A binder for this site on a cytochrome c domain-containing protein from a Gammaproteobacteria bacterium faced a mixed chemical problem. Nonpolar side chains lay among charged groups and exposed backbone, and covering the former risked stripping water from the latter without giving them new partners. Here a nanobody (VHH) was changed in steps, each made on the best design so far, called the parent sequence. All structures and binding effects were predicted by computation, and none was measured in an experiment.

Target sequence: MDGIFTAQQAARGAPLFTDLCQRCHSIQEFTGRTFDAIWAGVPAAALYVRIANTMPLDQPGSLSVSQVSNLMAHILNENGNPSGDLPLEGDLEFLMTITLARPNE

Starting nanobody: QVQLVQSGGGLVQAGGSLRLSCAASVRNFSIIFMGWYRQAPGKQRELVADISRRGVTIYADSGKGRFTISRDNAKNTVYLQMNRLKPEDTAVYYCHAYAVYGEVSDAWGQGTQVTVSS

Structure prediction before any mutation:
Amino acid sequence: MDGIFTAQQAARGAPLFTDLCQRCHSIQEFTGRTFDAIWAGVPAAALYVRIANTMPLDQPGSLSVSQVSNLMAHILNENGNPSGDLPLEGDLEFLMTITLARPNE
Amino acid sequence: QVQLVQSGGGLVQAGGSLRLSCAASVRNFSIIFMGWYRQAPGKQRELVADISRRGVTIYADSGKGRFTISRDNAKNTVYLQMNRLKPEDTAVYYCHAYAVYGEVSDAWGQGTQVTVSS
Repeated sequence: MDGIFTAQQAARGAPLFTDLCQRCHSIQEFTGRTFDAIWAGVPAAALYVRIANTMPLDQPGSLSVSQVSNLMAHILNENGNPSGDLPLEGDLEFLMTITLARPNE
Repeated sequence: QVQLVQSGGGLVQAGGSLRLSCAASVRNFSIIFMGWYRQAPGKQRELVADISRRGVTIYADSGKGRFTISRDNAKNTVYLQMNRLKPEDTAVYYCHAYAVYGEVSDAWGQGTQVTVSS
């Protein structure tokens, strides 16, 4: 997967992710080795929609497009995906063309 | 389109057990998660348990340690085993599938009532 988020987006997503982890016990699908077990080989659109629809746990669907994009960028960055010059946006048609890969593939 | 057919549920005394079943109309490889949500009167629908294509399980705190989600790929079916049931578990339980088939989609079962009496 080539860079589909910027380093700035990942940096903005980090504090949002930390806050949500403190309030959400079902976030394990986005962290650690379970991330690869779930998401490898899946279109990026599915990860985006999953974040948008399930976070935060106490008010799912309340995040703006920018917040979802920054969270996804953080999640991808923490799971070994490189950043680049193209910002991550809520363009689901584009994100359907991107297949999430395991780190080191 | 994914169609989900639920079975199981009903009335049980506190401390008892129930097993919910949900059969999917499509092959499992198009389904990222299947799982169970529940909704008690006056409350928001909440996750109970999910299971991924590769068997990764996710449990909400409310049922952790008492509920077990499993899948039978040959039958395209997931099960929720609920043990040591409490009156607080009383709710309508909905099977859910999160899938990619040309587009990202959610599918919901018809719902089944679980009632736990003291």

Residues were numbered sequentially along each chain, not by an antibody scheme. At the start, all three binding loops of the nanobody reached the target. CDR1 lay against target residues including Ile38, Trp39 and Val42. CDR2 touched the helix carrying target Thr34 and Ala37 and formed a salt bridge with target Arg50, while CDR3 covered target Pro43, Ala45, Ala46 and Val49.

The first step changed binder valine 56 to arginine in CDR2 and aspartate 106 to asparagine in CDR3, and the calculation disfavored the pair. Val56 had rested against target Thr34 and Ile38, while Asp106 had only grazed target Asn53. The variant could not be placed reliably. A long, charged arginine may have suited the valine's snug position poorly, but neither substitution was tested alone.

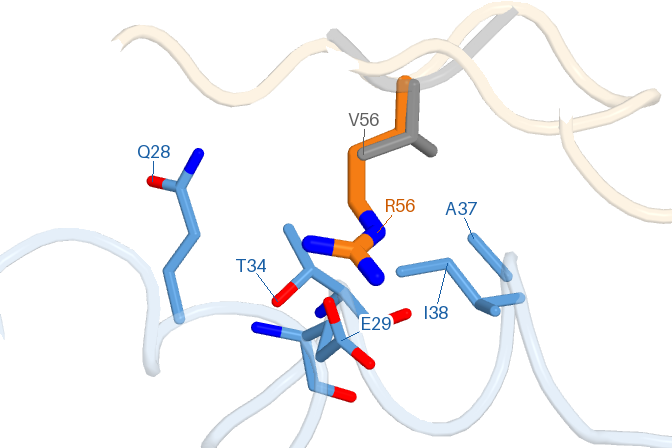
Valine 56 to arginine, overlaid on the earlier pose near target Glu29, Thr34 and Ile38, with the old side chain gray, the new one orange and target residues blue. The close-ups each come from a single predicted structure, whose polar contacts are dashed; only those that persist from model to model count as bonds in the text.

Changing binder isoleucine 58 to serine in CDR2 gave a far poorer predicted binder. The isoleucine had lain against target Ser26, Gln28 and Glu29, and without it no dependable binding geometry emerged. Even polar residues offer carbon atoms for packing, and serine was probably too small and polar to use that surface.

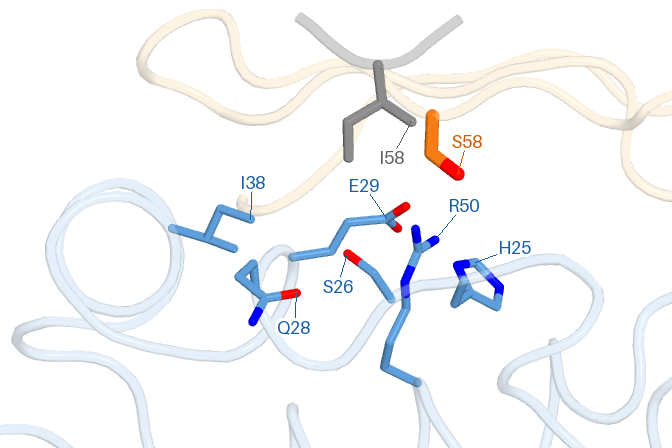
Isoleucine 58 to serine, beside target Ser26, Gln28 and Glu29.

In CDR1, isoleucine 32 to methionine together with phenylalanine 33 to glutamate was strongly disfavored by the calculation. Binder Ile32 had touched target Trp39 and Val42, and Phe33 had sat among target Glu29, Ile38 and Arg50. The variant's position was uncertain. Replacing the ring with a carboxylate plausibly cost packing and brought like charges together near Glu29, although the methionine may also have contributed.

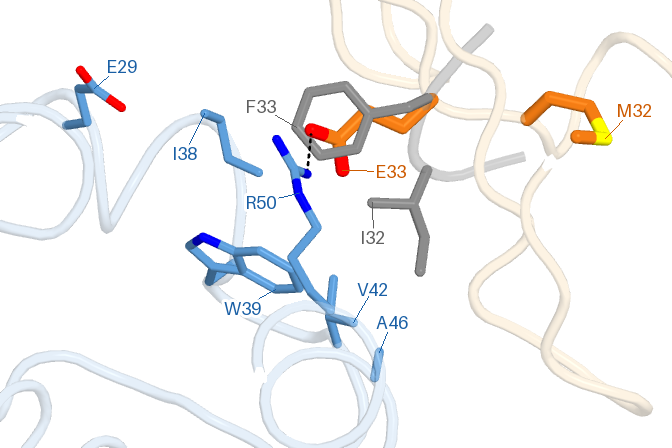
Isoleucine 32 to methionine and phenylalanine 33 to glutamate, with target Glu29, Ile38, Trp39, Val42 and Arg50.

At the same binder positions, isoleucine 32 to asparagine and phenylalanine 33 to tyrosine produced a much poorer predicted binder. No trustworthy arrangement replaced the old contacts around target Ile38, Trp39 and Val42. Both substitutions added polar groups, which are costly to bury without hydrogen-bond partners, so either could have been responsible.

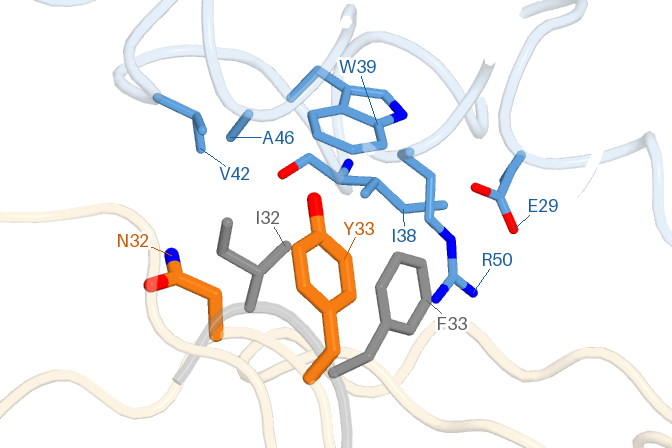
Isoleucine 32 to asparagine and phenylalanine 33 to tyrosine, overlaid on the earlier pose near target Ile38, Trp39 and Val42.

Tyrosine 98 to phenylalanine in CDR3 was favored by the calculation, and this variant became the parent sequence. The tyrosine had contacted target Ala46, Val49 and Arg50 and hydrogen-bonded to the backbone of Ala46 and Arg50. Phenylalanine gave up those bonds, kept the packing and also reached target Trp39. The hydroxyl's bonds apparently had not repaid the cost of removing it from water.

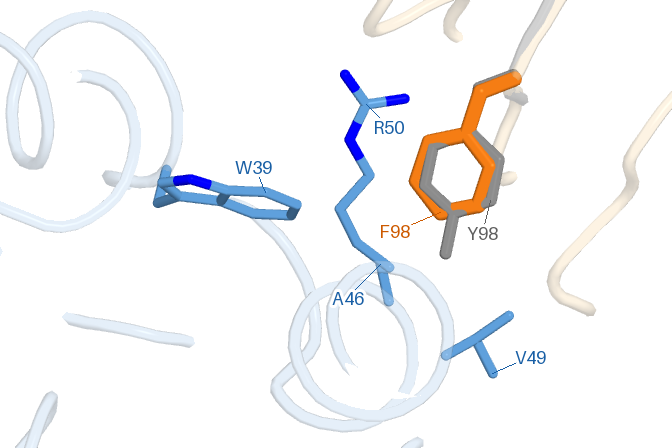
Tyrosine 98 to phenylalanine, among target Trp39, Ala46, Val49 and Arg50.

The next step changed arginine 53 to phenylalanine and arginine 54 to asparagine in CDR2, yielding a poorer predicted binder. Binder Arg53 had hydrogen-bonded to the backbone of target Ile38 and Ala40, whereas phenylalanine merely brushed target Ala37 and Ile38. Binder Asn54 preserved the bond to the Ala37 backbone but not the packing there, and binder Thr57 lost its backbone bond to target Gln28. One likely cost was that a phenyl ring could not replace arginine as a hydrogen-bond donor.

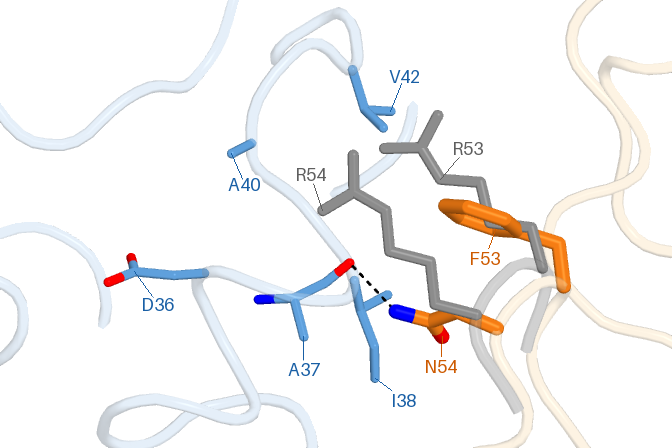
Arginine 53 to phenylalanine and arginine 54 to asparagine, near target Ala37, Ile38 and Ala40.

On its own, binder arginine 54 to serine left predicted binding about the same and was not kept. Serine still touched target Ala37 but made no bond to its backbone, and binder Ser52 gained contact with target Ile38. This tolerance suggested that position 53 had mattered more in the preceding step.

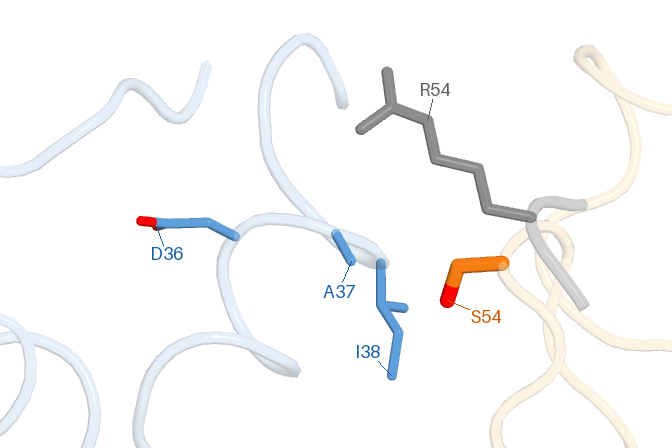
Arginine 54 to serine, beside target Asp36, Ala37 and Ile38.

The calculation was also indifferent to binder isoleucine 58 to leucine combined with aspartate 106 to serine, so the parent sequence stood. In that parent, Ile58 lay against target Ser26 and Asp106 hydrogen-bonded to target Asn53. Leucine reached both His25 and Ser26 of the target, while serine made no lasting contact, and hydrogen bonds from binder Arg54 and Thr57 disappeared. Either the changes were individually mild, or gains and losses cancelled.

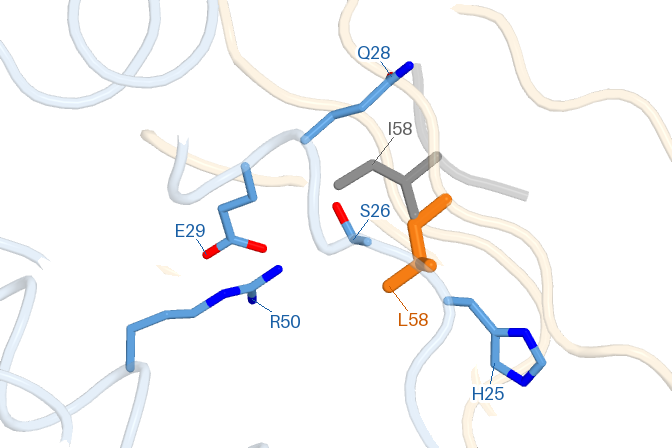
Isoleucine 58 to leucine, near target His25 and Ser26.

Pairing binder arginine 53 to phenylalanine with valine 104 to tryptophan made a far poorer predicted binder. Arg53 had bonded to the target backbone, and Val104 in CDR3 had fitted against target Ala45, Ala46 and Val49. No reliable complex was obtained. Tryptophan may have been too bulky for that helix face, compounding the loss of the arginine.

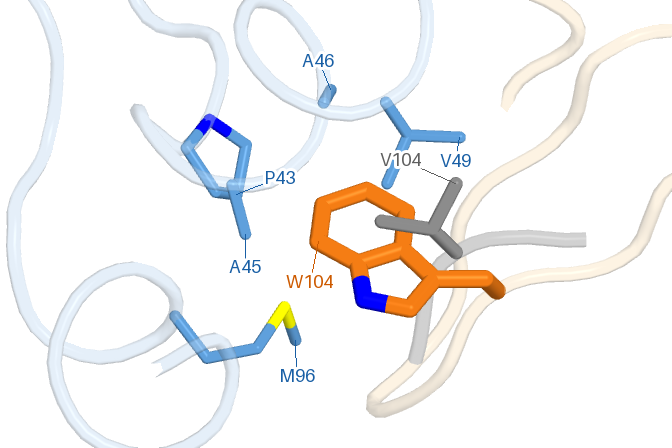
Valine 104 to tryptophan, with target Ala45, Ala46 and Val49.

Binder isoleucine 58 to asparagine was disfavored by the calculation. Packing against target Ser26 dwindled to glancing contact with His25 and Ser26, and neighboring binder Thr57 lost its backbone bond to target Gln28. Asparagine is close in size to the tolerated leucine, so this result and the serine result pointed to a need for nonpolar bulk.

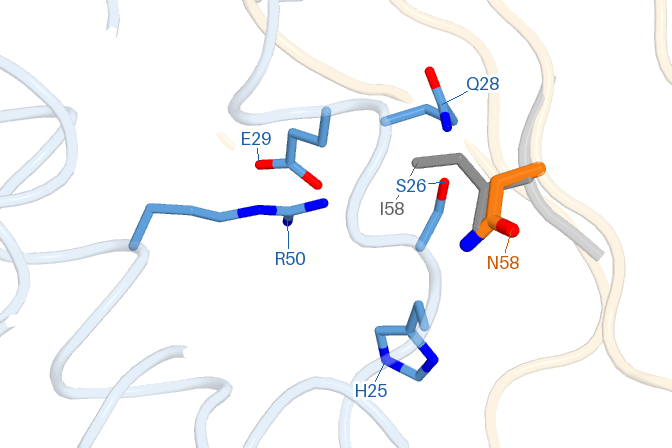
Isoleucine 58 to asparagine, near target His25, Ser26 and Gln28.

Aspartate 50 to glutamate and serine 52 to alanine, both in CDR2, gave a better predicted binder and were carried forward. Glutamate maintained the salt bridge with target Arg50. Alanine settled against target Ile38, which serine had scarcely reached, and binder Arg53 gained packing against target Ile38 and Val42. The longer acid may have eased the salt bridge's geometry, and alanine may have better matched its nonpolar neighbor, but the step did not separate these effects.

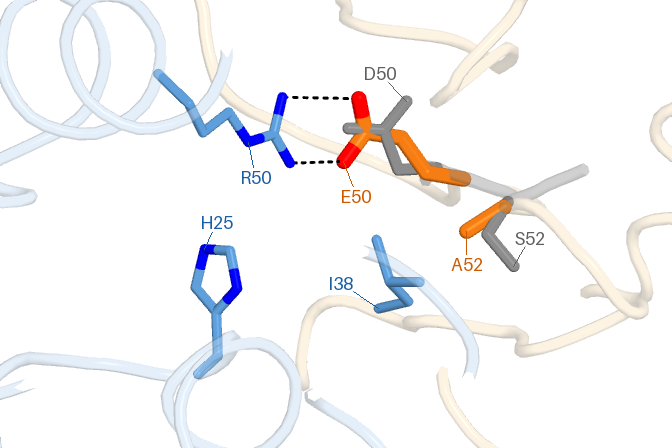
Aspartate 50 to glutamate and serine 52 to alanine, with target His25, Ile38 and Arg50.

When binder phenylalanine 33 was changed to histidine, the calculation strongly disfavored it. The phenyl ring had contacted target Glu29, Ile38, Trp39 and Arg50, whereas the variant had no well-defined placement. This single substitution showed the sensitivity of position 33 directly. Aromaticity alone seemed insufficient when the ring was smaller and more polar.

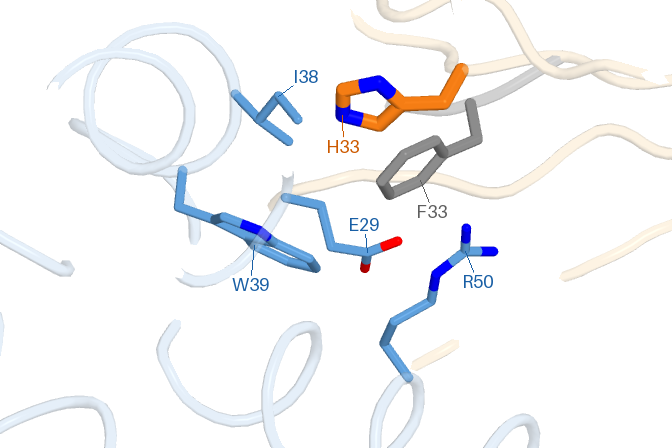
Phenylalanine 33 to histidine, overlaid on the earlier pose among target Glu29, Ile38, Trp39 and Arg50.

Arginine 53 to histidine in CDR2, with valine 100 to leucine in CDR3, resulted in a poorer predicted binder. Histidine held the bond to the backbone of target Ile38 but lost the Ala40 bond and the arginine's packing. Leucine kept contact with target Pro43 and added Met96. Although binder Arg54 picked up a bond to target Ala40, binder Ile32 lost its contacts with target Trp39 and Val42. The lost packing may have outweighed the gains.

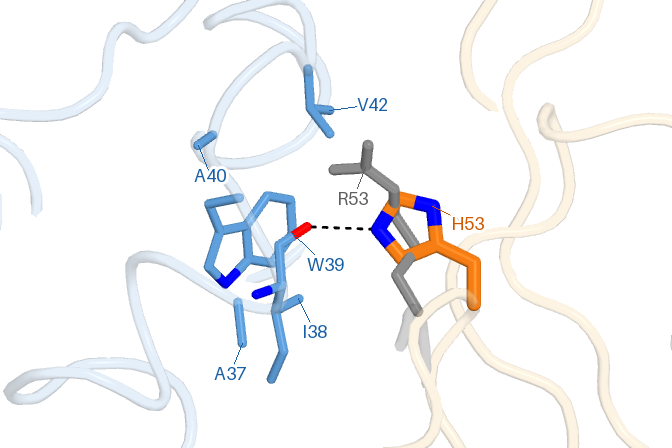
Arginine 53 to histidine, beside target Ile38, Ala40 and Val42.

Another CDR2 step, glutamate 50 to tryptophan with valine 56 to tyrosine, was heavily disfavored by the calculation. The original residues had supplied the salt bridge to target Arg50 and the packing against target Thr34 and Ile38. The variant could not be positioned with confidence. Its acid was gone, and the large rings may also have crowded the interface.

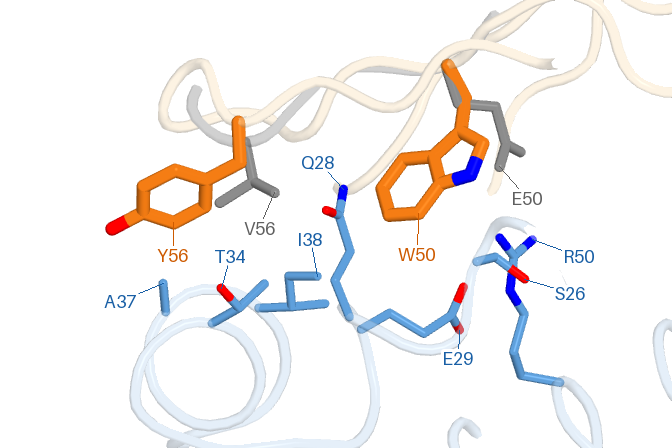
Glutamate 50 to tryptophan and valine 56 to tyrosine, overlaid on the earlier pose near target Thr34, Ile38 and Arg50.

Glutamate 103 to glutamine in CDR3 made no appreciable difference to predicted binding and was not retained. Both side chains only skimmed target Met96, suggesting that the charge at this peripheral position mattered little.

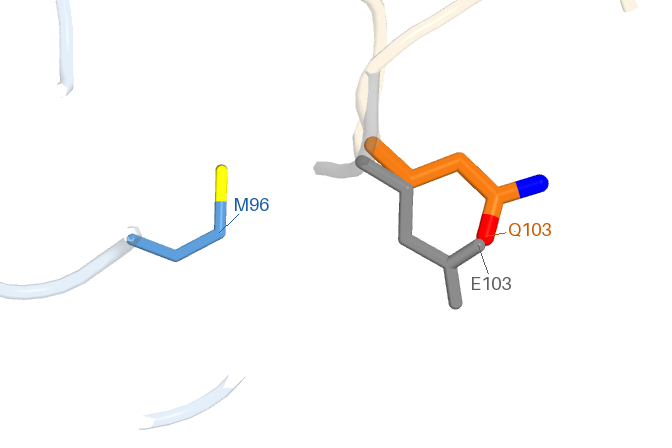
Glutamate 103 to glutamine, near target Met96.

Returning binder glutamate 50 to aspartate while changing arginine 53 to lysine gave a poorer predicted binder. The salt bridge to target Arg50 survived, but lysine sustained none of the arginine's contacts with target Ile38, Ala40 and Val42. Positive charge therefore seemed no substitute for arginine's flat, hydrogen-bonding guanidinium group, though the shorter acid could have shared in the decline.

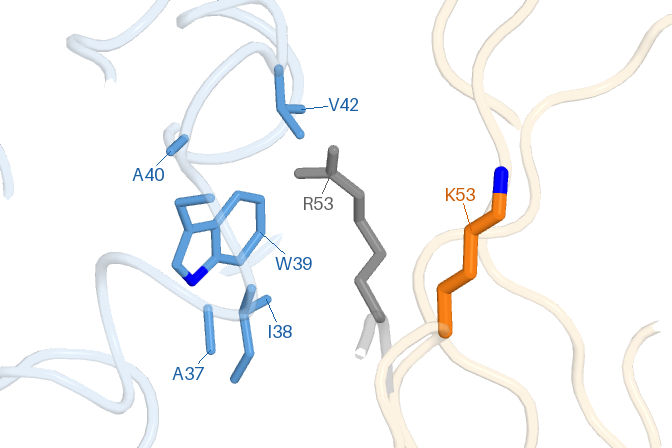
Arginine 53 to lysine, beside target Ile38, Ala40 and Val42.

Binder phenylalanine 33 to leucine was disfavored by the calculation. Leucine still touched target Ile38 but no longer reached Glu29, Trp39 or Arg50, and binder Ile32 and Arg53 lost packing as well. The penalty was milder than with histidine, consistent with a position that needed nonpolar character and also benefited from the phenyl ring's breadth.

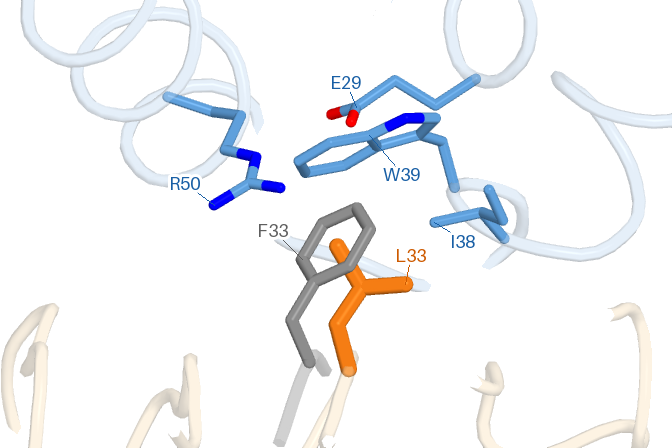
Phenylalanine 33 to leucine, among target Glu29, Ile38, Trp39 and Arg50.

Changing binder phenylalanine 98 to methionine was neither favored nor disfavored by the calculation, and phenylalanine stayed. Methionine covered target Ala46, Val49 and Arg50 without reaching Trp39. The earlier gain at this position thus probably owed more to removing the hydroxyl than to touching Trp39.

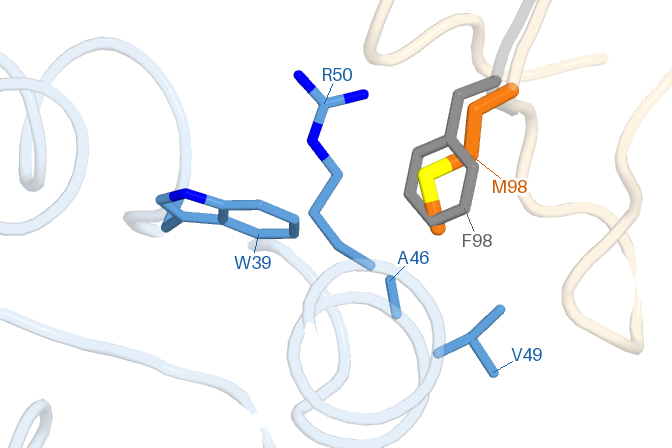
Phenylalanine 98 to methionine, among target Trp39, Ala46, Val49 and Arg50.

In CDR3, tyrosine 101 to glycine with aspartate 106 to glutamate produced a better predicted binder, and both substitutions were kept. The tyrosine had made no persistent target contact, and glycine only grazed target Met96. Glutamate preserved the hydrogen bond to target Asn53. Binder Val100 gained packing against target Met96, while binder Ile32 lost contact with target Trp39. Glycine may have let the loop settle differently, but the contacts did not clearly explain the gain.

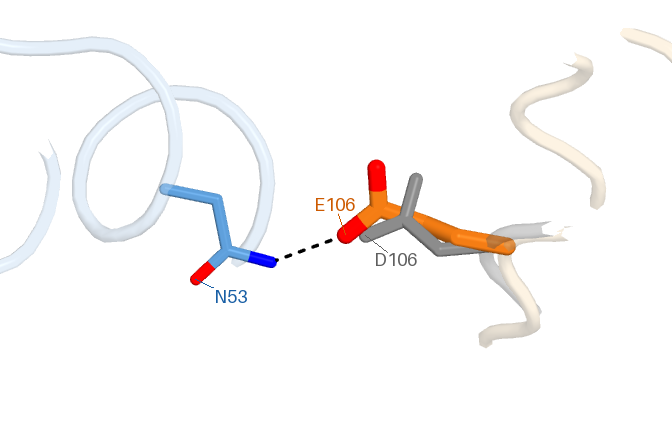
Aspartate 106 to glutamate, beside target Asn53.

That variant was the best overall, a far better predicted binder than the starting nanobody, with a confidently modelled interface. It carried aspartate 50 to glutamate, serine 52 to alanine, tyrosine 98 to phenylalanine, tyrosine 101 to glycine and aspartate 106 to glutamate.

Final nanobody: QVQLVQSGGGLVQAGGSLRLSCAASVRNFSIIFMGWYRQAPGKQRELVAEIARRGVTIYADSGKGRFTISRDNAKNTVYLQMNRLKPEDTAVYYCHAFAVGGEVSEAWGQGTQVTVSS

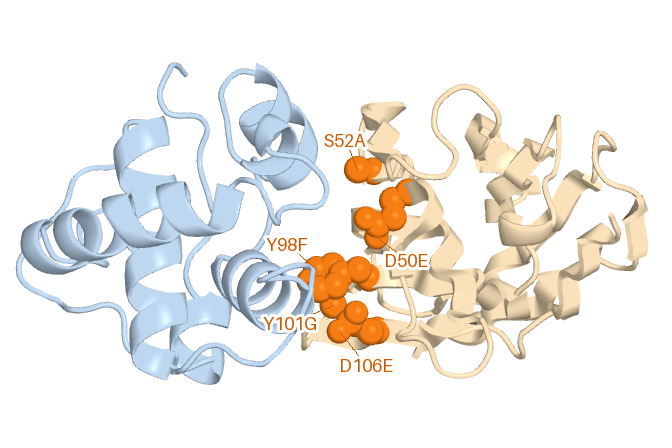
The whole final complex, with the target pale blue, the binder pale orange and the side chains that differ from the start as orange spheres.

For this target, the predictions favored nonpolar packing supported by well-placed polar groups. On the binder, that meant phenylalanine at 33 against target Ile38 and Trp39, phenylalanine or methionine at 98 against target Ala46 and Val49, and isoleucine or leucine at 58 beside target Ser26. The favored polar groups were an acid at binder position 50 facing target Arg50, best as glutamate together with alanine at 52, and arginine at binder position 53 bonding to the target backbone. Compact valines remained at binder positions 56, 100 and 104, and glycine at 101 with glutamate at 106 was favored as a pair. Binder positions 54 and 103 each tolerated the loss of their charge.

The predictions argued against polar or smaller side chains at binder position 33, polar ones at 58 and a tyrosine hydroxyl at 98. Every variant that replaced binder Arg53 or put a bulky residue at 50, 56 or 104 was also a poorer predicted binder, although those warnings rested on paired substitutions.